Reviewing a minibinder for Clostridia UPF0122 protein E7676_05975

The target is UPF0122 protein E7676_05975 from Clostridia, and its sequence is: MFEKNMRFVYLLDFYAELLDEHVRGVMRAYYEDDLSLAEIAEDVGISRQGVRHLIKKGEEQLDFFEARLGLAKRDEELFEICKTIRSISEHLAKSEDFSADSKELLNISEAIMKGNQDVRESN

The starting binder is: MDKEVRRKLEELLDKVFRGEITEEELREETDEIEEAAQDSGESPTETELVEQLLSLLSRIVARLQRR

All structures here are predictions, and every binding outcome is computed from them rather than measured.

Trial 1 changes L to M at position 57 in binder helix 3, where the leucine only grazes target L105. Compared with the parent, meaning the best design so far, the edit produces far looser predicted binding. The model cannot place the variant confidently. So light a contact does not explain the loss, though leucine may help support the binder's own fold.

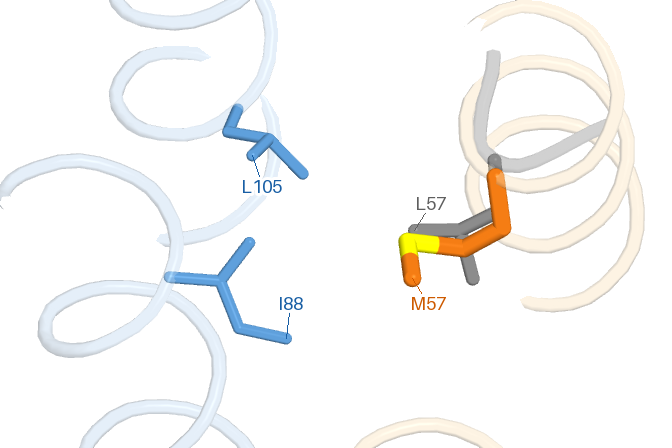
L to M at binder position 57 near target I88 and L105, with the old side chain gray, the new one orange and target residues blue. These views use one predicted model apiece and draw its polar contacts as dashes; the text follows the consensus of the predictions, so the two can differ.

Trial 2 changes F to K at position 17 and R to K at position 63. In helix 1, F17 rests on target S87 and I88. In helix 3, R63 lies against target F98, hydrogen-bonds to the D97 backbone and forms a salt bridge with D101. In this variant the predicted interaction is strengthened, and it becomes the parent. Both lysines keep those contacts, while binder L13 loses touch with target I81. Lysine's carbon chain can pack while its tip stays charged, which may suit both sites, but the contacts do not explain the gain or assign it to either edit.

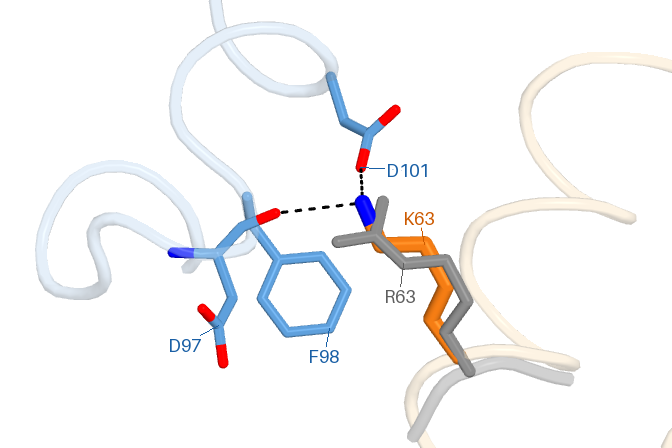
R to K at binder position 63, with target D97, F98 and D101.

Trial 3 changes L to F at position 49 and L to I at position 64, both in helix 3. L49 sits on target A111 and I112, and L64 on target F98. The pair seems to hurt predicted binding badly. Both replacements touch the same partners as before, so the contacts offer no explanation. A larger ring or an earlier branch in the side chain may simply fit less well.

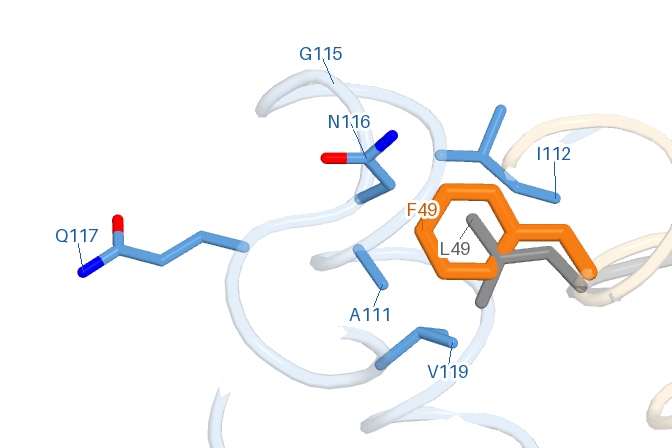
L to F at binder position 49, with target A111, I112, G115, N116, Q117 and V119.

Trial 4 changes R to Y at position 6 and L to F at position 56. In helix 1, R6 lies along target R74, E77, L78 and I81, forming a salt bridge with E77 despite the like charge of R74. In helix 3, L56 rests on target D101, E104 and L105. The predicted effect is strongly unfavorable, and no reliable complex emerges. Tyrosine cannot make the salt bridge, and phenylalanine brings a bulky ring to an acidic patch; either could contribute.

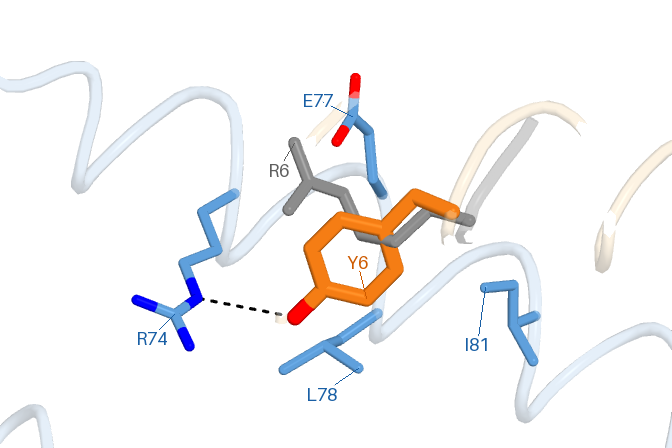
R to Y at binder position 6, with target R74, E77, L78 and I81.

Trial 5 changes E to D at position 10, E to L at position 46, L to Q at position 56 and K to E at position 63. Binder E10 touches target I81, E46 pairs with target R74, L56 covers target D101, E104 and L105, and K63 engages target D97, F98 and D101. Against the target, the variant is predicted to perform far worse than the parent. Its placement is uncertain. Putting a negative charge beside D97 and D101 is a plausible cause, though the other edits cannot be excluded.

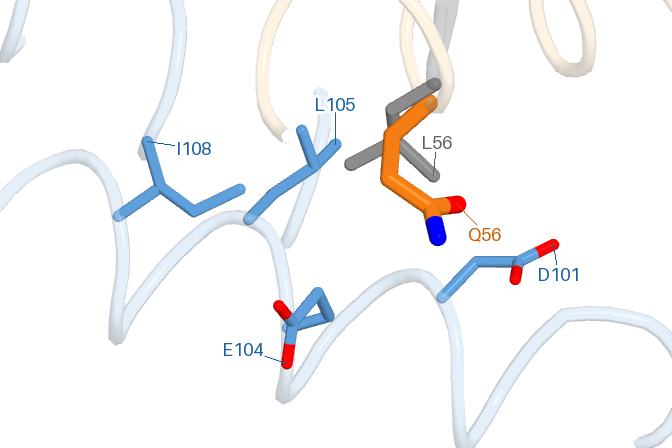
L to Q at binder position 56, with target D101, E104, L105 and I108.

Trial 6 changes L to F at position 53, where the helix 3 leucine nestles against target I85 and I108. The edit produces much looser predicted binding, with no dependable docking. The side chain remains hydrophobic, so shape is the likely problem: a rigid ring may not fit against these isoleucines.

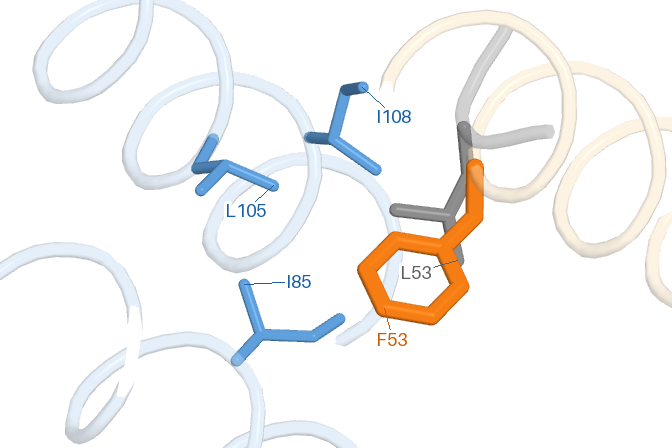
L to F at binder position 53, with target I85, L105 and I108.

Trial 7 changes R to Y at position 6 and L to F at position 9. R6 supplies the salt bridge to target E77, while L9, also in helix 1, only brushes target I81. The predicted interaction is greatly weakened, and the model settles on no clear arrangement. The missing charge or the added aromatic bulk could be responsible.

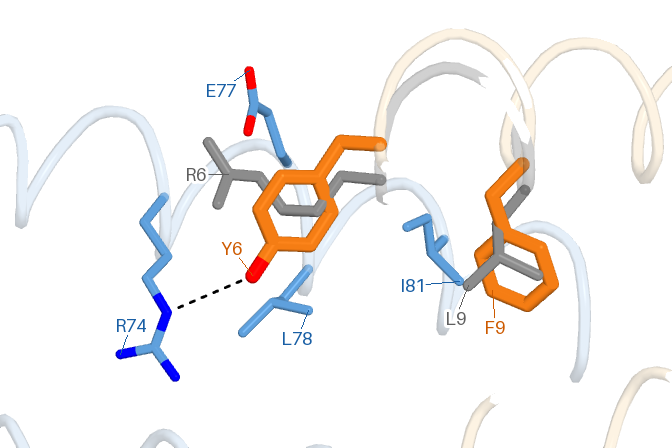
R to Y at binder position 6 and L to F at position 9, with target R74, E77, L78 and I81.

Trial 8 changes R to Y at position 6 and L to R at position 56, replacing the partner of target E77 and the leucine over target D101, E104 and L105. The combination seems to hurt predicted binding. Y6 stays against target R74, L78 and I81 but loses E77. R56 keeps the leucine's partners and adds a salt bridge to D101. Elsewhere, binder Q52 gains target I108, M1 leaves target L78, and R59 loses its bridge to target E104. The new salt bridge apparently does not offset the losses, but tyrosine at position 6 can evidently occur in a well-defined complex.

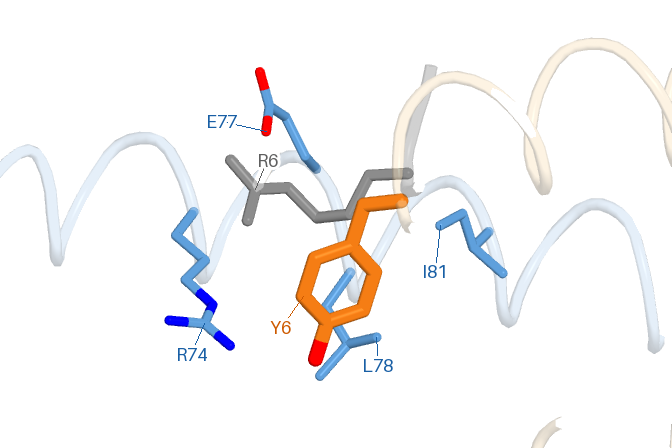
R to Y at binder position 6, shown beside target R74, E77, L78 and I81.

Trial 9 changes R to Y at position 6 and V to I at position 16. R6 pairs with target E77, and V16 in helix 1 sits on target I88. The computed effect on binding is heavily unfavorable, leaving no trustworthy structure. Isoleucine's extra carbon may crowd I88, but this cannot be separated from the loss of arginine.

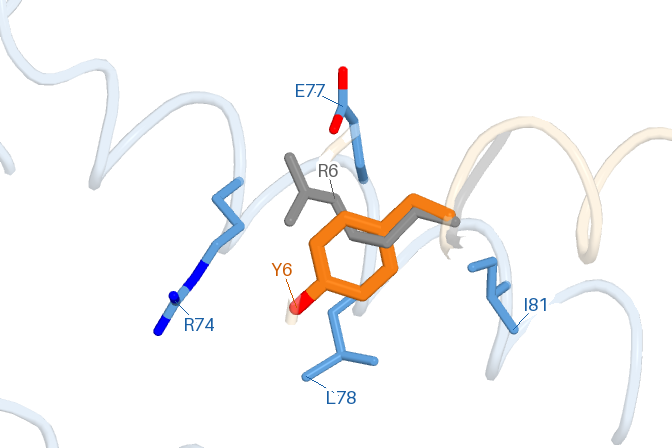
Target R74, E77, L78 and I81 around the R to Y edit at binder position 6.

Trial 10 changes L to K at position 13 and L to K at position 57. L13 in helix 1 lies against target T84 and I85, and L57 skims target L105. The variant is predicted to perform far worse than the parent and cannot be docked with confidence. Burying charges in these largely nonpolar surroundings is probably costly.

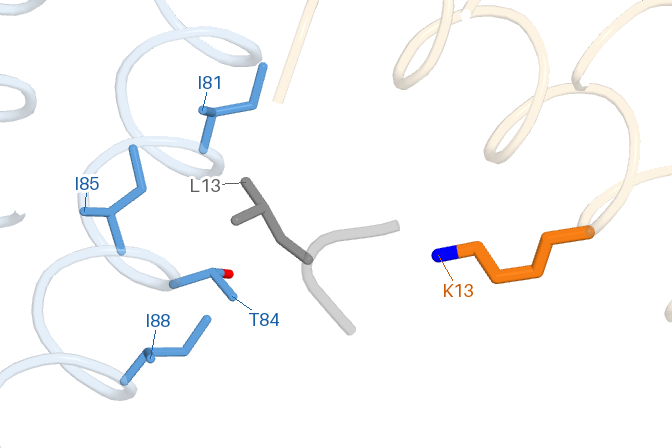
L to K at binder position 13, laid onto the earlier design's pose, with target I81, T84, I85 and I88.

Trial 11 changes K to Y at position 17, which contacts target S87 and I88, and L to K at position 57, at the fringe of target L105. These edits produce far looser predicted binding and an unresolved placement. The starting design accommodates a ring at position 17, while every replacement of L57 accompanies a large loss, so suspicion leans toward position 57.

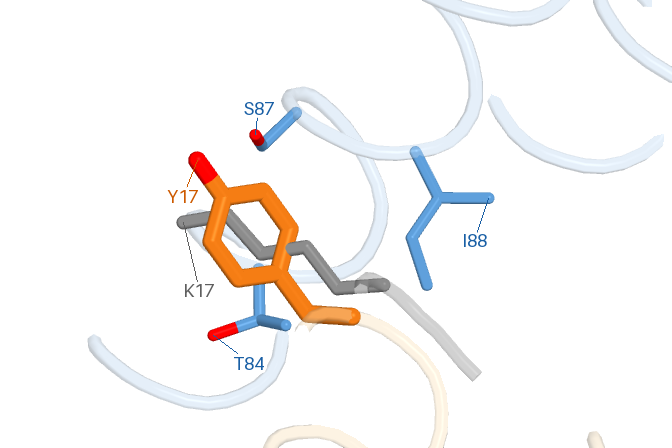
K to Y at binder position 17, laid onto the earlier design's pose, with target T84, S87 and I88.

Trial 12 changes K to E at position 17, L to F at position 53, L to I at position 56 and R to K at position 59. K17 touches target S87 and I88, and L53 touches target I85 and I108. L56 rests on target D101, E104 and L105, while R59 in helix 3 forms salt bridges with both acids. The predicted interaction is severely weakened, with no reliable binding mode. F53 does comparable damage alone, so little can be learned about the other edits.

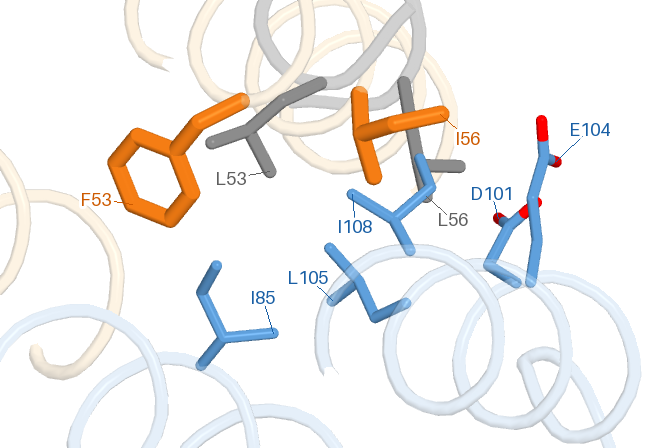
L to I at binder position 56 and L to F at position 53, with target I85, D101, E104, L105 and I108.

Trial 13 changes M to E at position 1, K to Q at position 17, L to Y at position 56 and R to N at position 59. M1, in the opening loop, touches target L78, K17 meets target S87 and I88, and L56 and R59 share the patch around target D101 and E104. The set seems to hurt predicted binding greatly, and the complex is poorly defined. Removing a positive charge and adding a ring at that acidic patch could both matter, although neither is isolated.

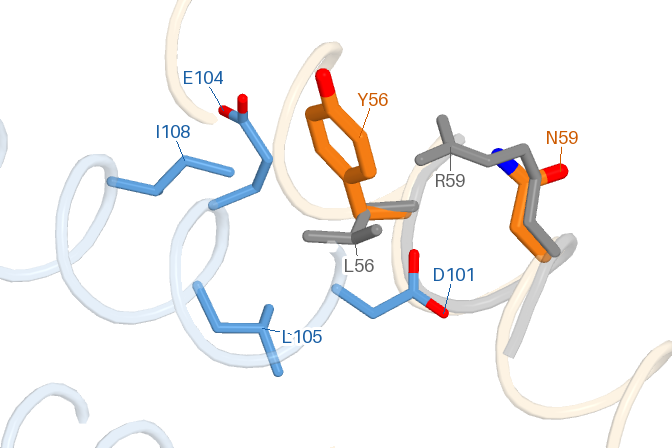
L to Y at binder position 56 and R to N at position 59, with target D101, E104, L105 and I108.

Trial 14 changes E to A at position 11, E to D at position 46, L to T at position 56 and R to Q at position 67. E11 in helix 1 has no lasting target contact. E46 pairs with target R74, L56 covers target D101, E104 and L105, and the terminal R67 pairs with target D97. The predicted effect is favorable, and all four edits pass into the new parent.

A11 and D46 make no consistent contact, and Q67 only grazes target D97 and F98, so the lost salt bridges appear dispensable here. T56 keeps the leucine's partners, and binder Q52 now reaches target I108. A small polar side chain may suit this partly charged patch, but no single edit can take the credit.

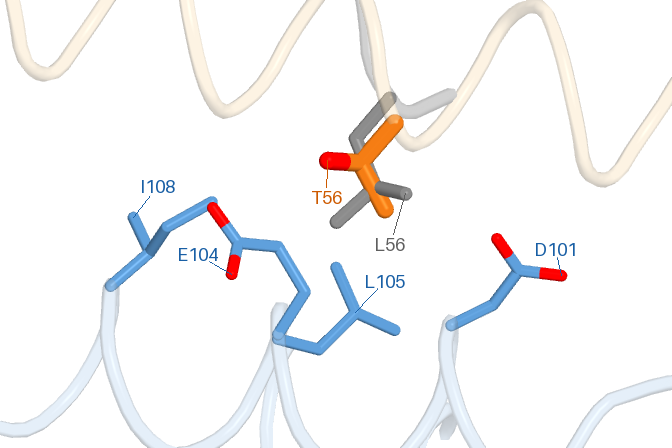
L to T at binder position 56, with target D101, E104, L105 and I108.

Trial 15 changes R to I at position 6 and I to W at position 60. R6 bridges to target E77, and I60 in helix 3 fits against target L92, F98, D101 and L105. The variant is predicted to perform far worse than the parent. I6 keeps the packing but not the salt bridge. W60 retains L92 and F98, reaches target I88 and gives up D101 and L105. Binder K63 also loses its hydrogen bond to the target D97 backbone, and L64 leaves F98, suggesting that tryptophan displaces this end of the helix.

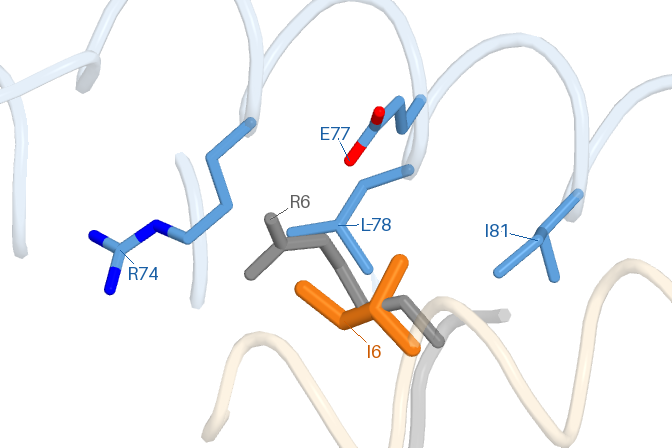
R to I at binder position 6, with target R74, E77, L78 and I81.

Trial 16 changes R to W at position 6 and T to H at position 56. R6 spans target R74, E77, L78 and I81, and T56 meets target D101, E104 and L105. The edits produce much looser predicted binding, without a credible docked structure. As in trial 4, rings arrive at both sites and the E77 partner is removed, so the cause remains ambiguous.

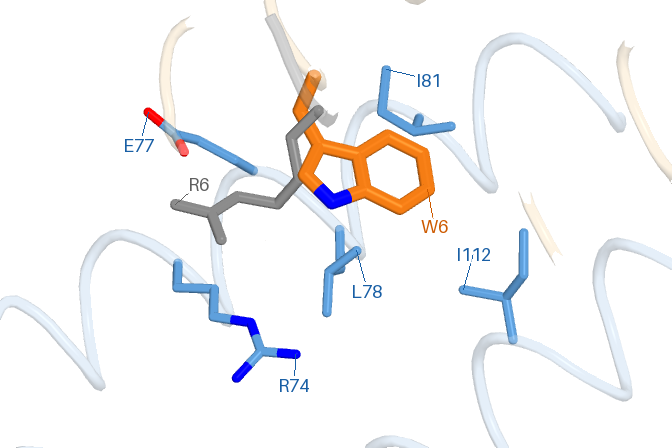
R to W at binder position 6, with target R74, E77, L78, I81 and I112.

Trial 17 changes E to Q at position 10, where the glutamate makes only glancing contact with target E80 and I81. The predicted interaction is strengthened, and the variant becomes the parent. Q10 settles against both residues and hydrogen-bonds to target T84 and the I81 backbone. The amide probably helps by removing a negative charge near E80 and supplying a hydrogen-bond donor of the same reach.

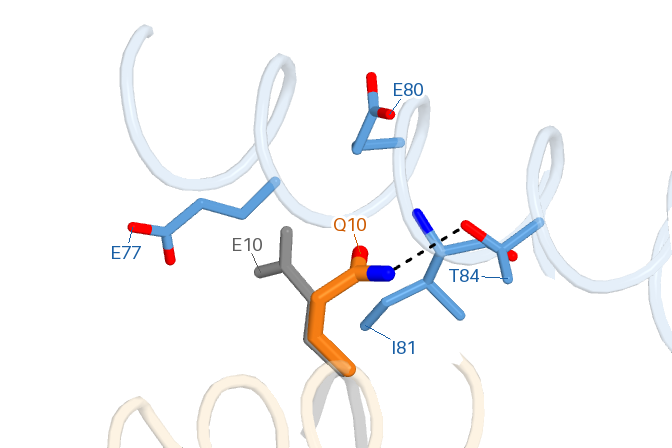
E to Q at binder position 10, with target E77, E80, I81 and T84.

Trial 18 changes M to L at position 1, L to K at position 9, L to R at position 13 and R to E at position 59. M1 touches target L78, L9 brushes target I81, L13 rests on target I81, T84 and I85, and R59 pairs with target D101. The combination seems to hurt predicted binding severely, and no convincing complex forms. Charges on the nonpolar face and an acid opposite D101 are both likely liabilities.

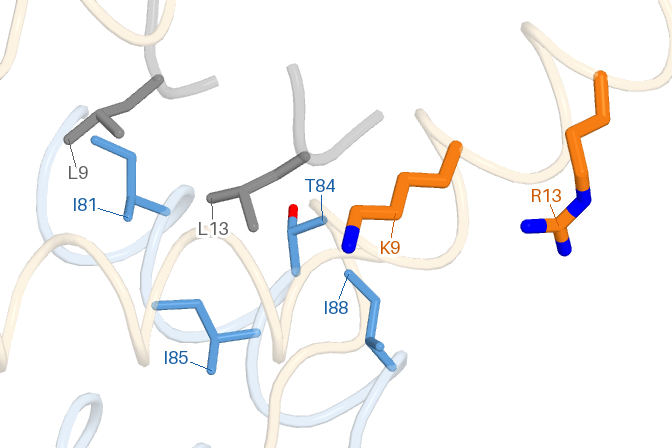
L to R at binder position 13 and L to K at position 9, laid onto the earlier design's pose, with target I81, T84, I85 and I88.

Trial 19 changes L to Y at position 53, against target I85 and I108. The predicted effect is strongly unfavorable, and the binder's placement is again uncertain. Phenylalanine and tyrosine each cause a large loss alone, which suggests too little room for a ring.

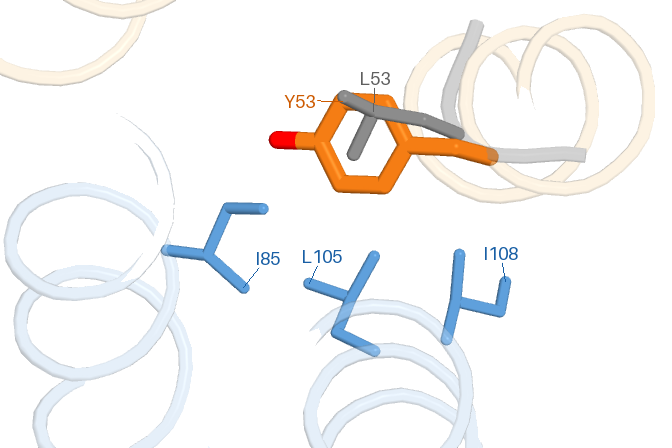
L to Y at binder position 53, with target I85, L105 and I108.

The best design is the trial 17 variant, which also carries the edits of trials 2 and 14. It is predicted to bind far better than the starting design, with a confidently modelled interface. Its sequence is: MDKEVRRKLQALLDKVKRGEITEEELREETDEIEEAAQDSGESPTDTELVEQLLSTLSRIVAKLQRQ

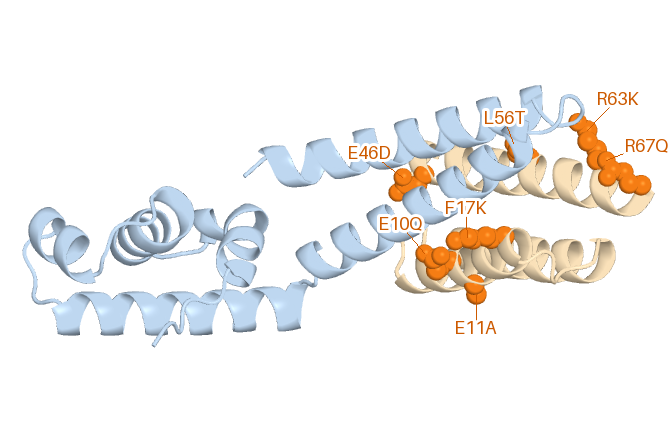
The whole final complex, with the target pale blue, the binder pale orange and side chains that differ from the start as orange spheres.

For this target, the predictions favor aliphatic side chains on binder helices 1 and 3. L13, V16, L49, L53, I60 and L64 cover a nonpolar surface formed by target I81, I85, I88, L92, F98, L105, I108, A111 and I112. The single-edit evidence for keeping leucine is clearest at position 53 and at position 57, despite the latter's light contact.

Around that surface, the predictions favor positive side chains facing acids: binder R6 at target E77, and R59 and K63 at target D101. They also favor a neutral amide at position 10 that can hydrogen-bond to target T84. Lysine at position 17 and threonine at position 56 belong to improved designs, though neither is tested alone, and salt bridges from positions 46 and 67 appear optional.

The predictions argue against rings at position 53 and methionine at position 57. Less directly, from combined edits, they discourage added bulk at positions 49 and 60, rings at position 56, charges at positions 9, 13 and 57, acids at positions 59 and 63, and giving up the arginine at position 6.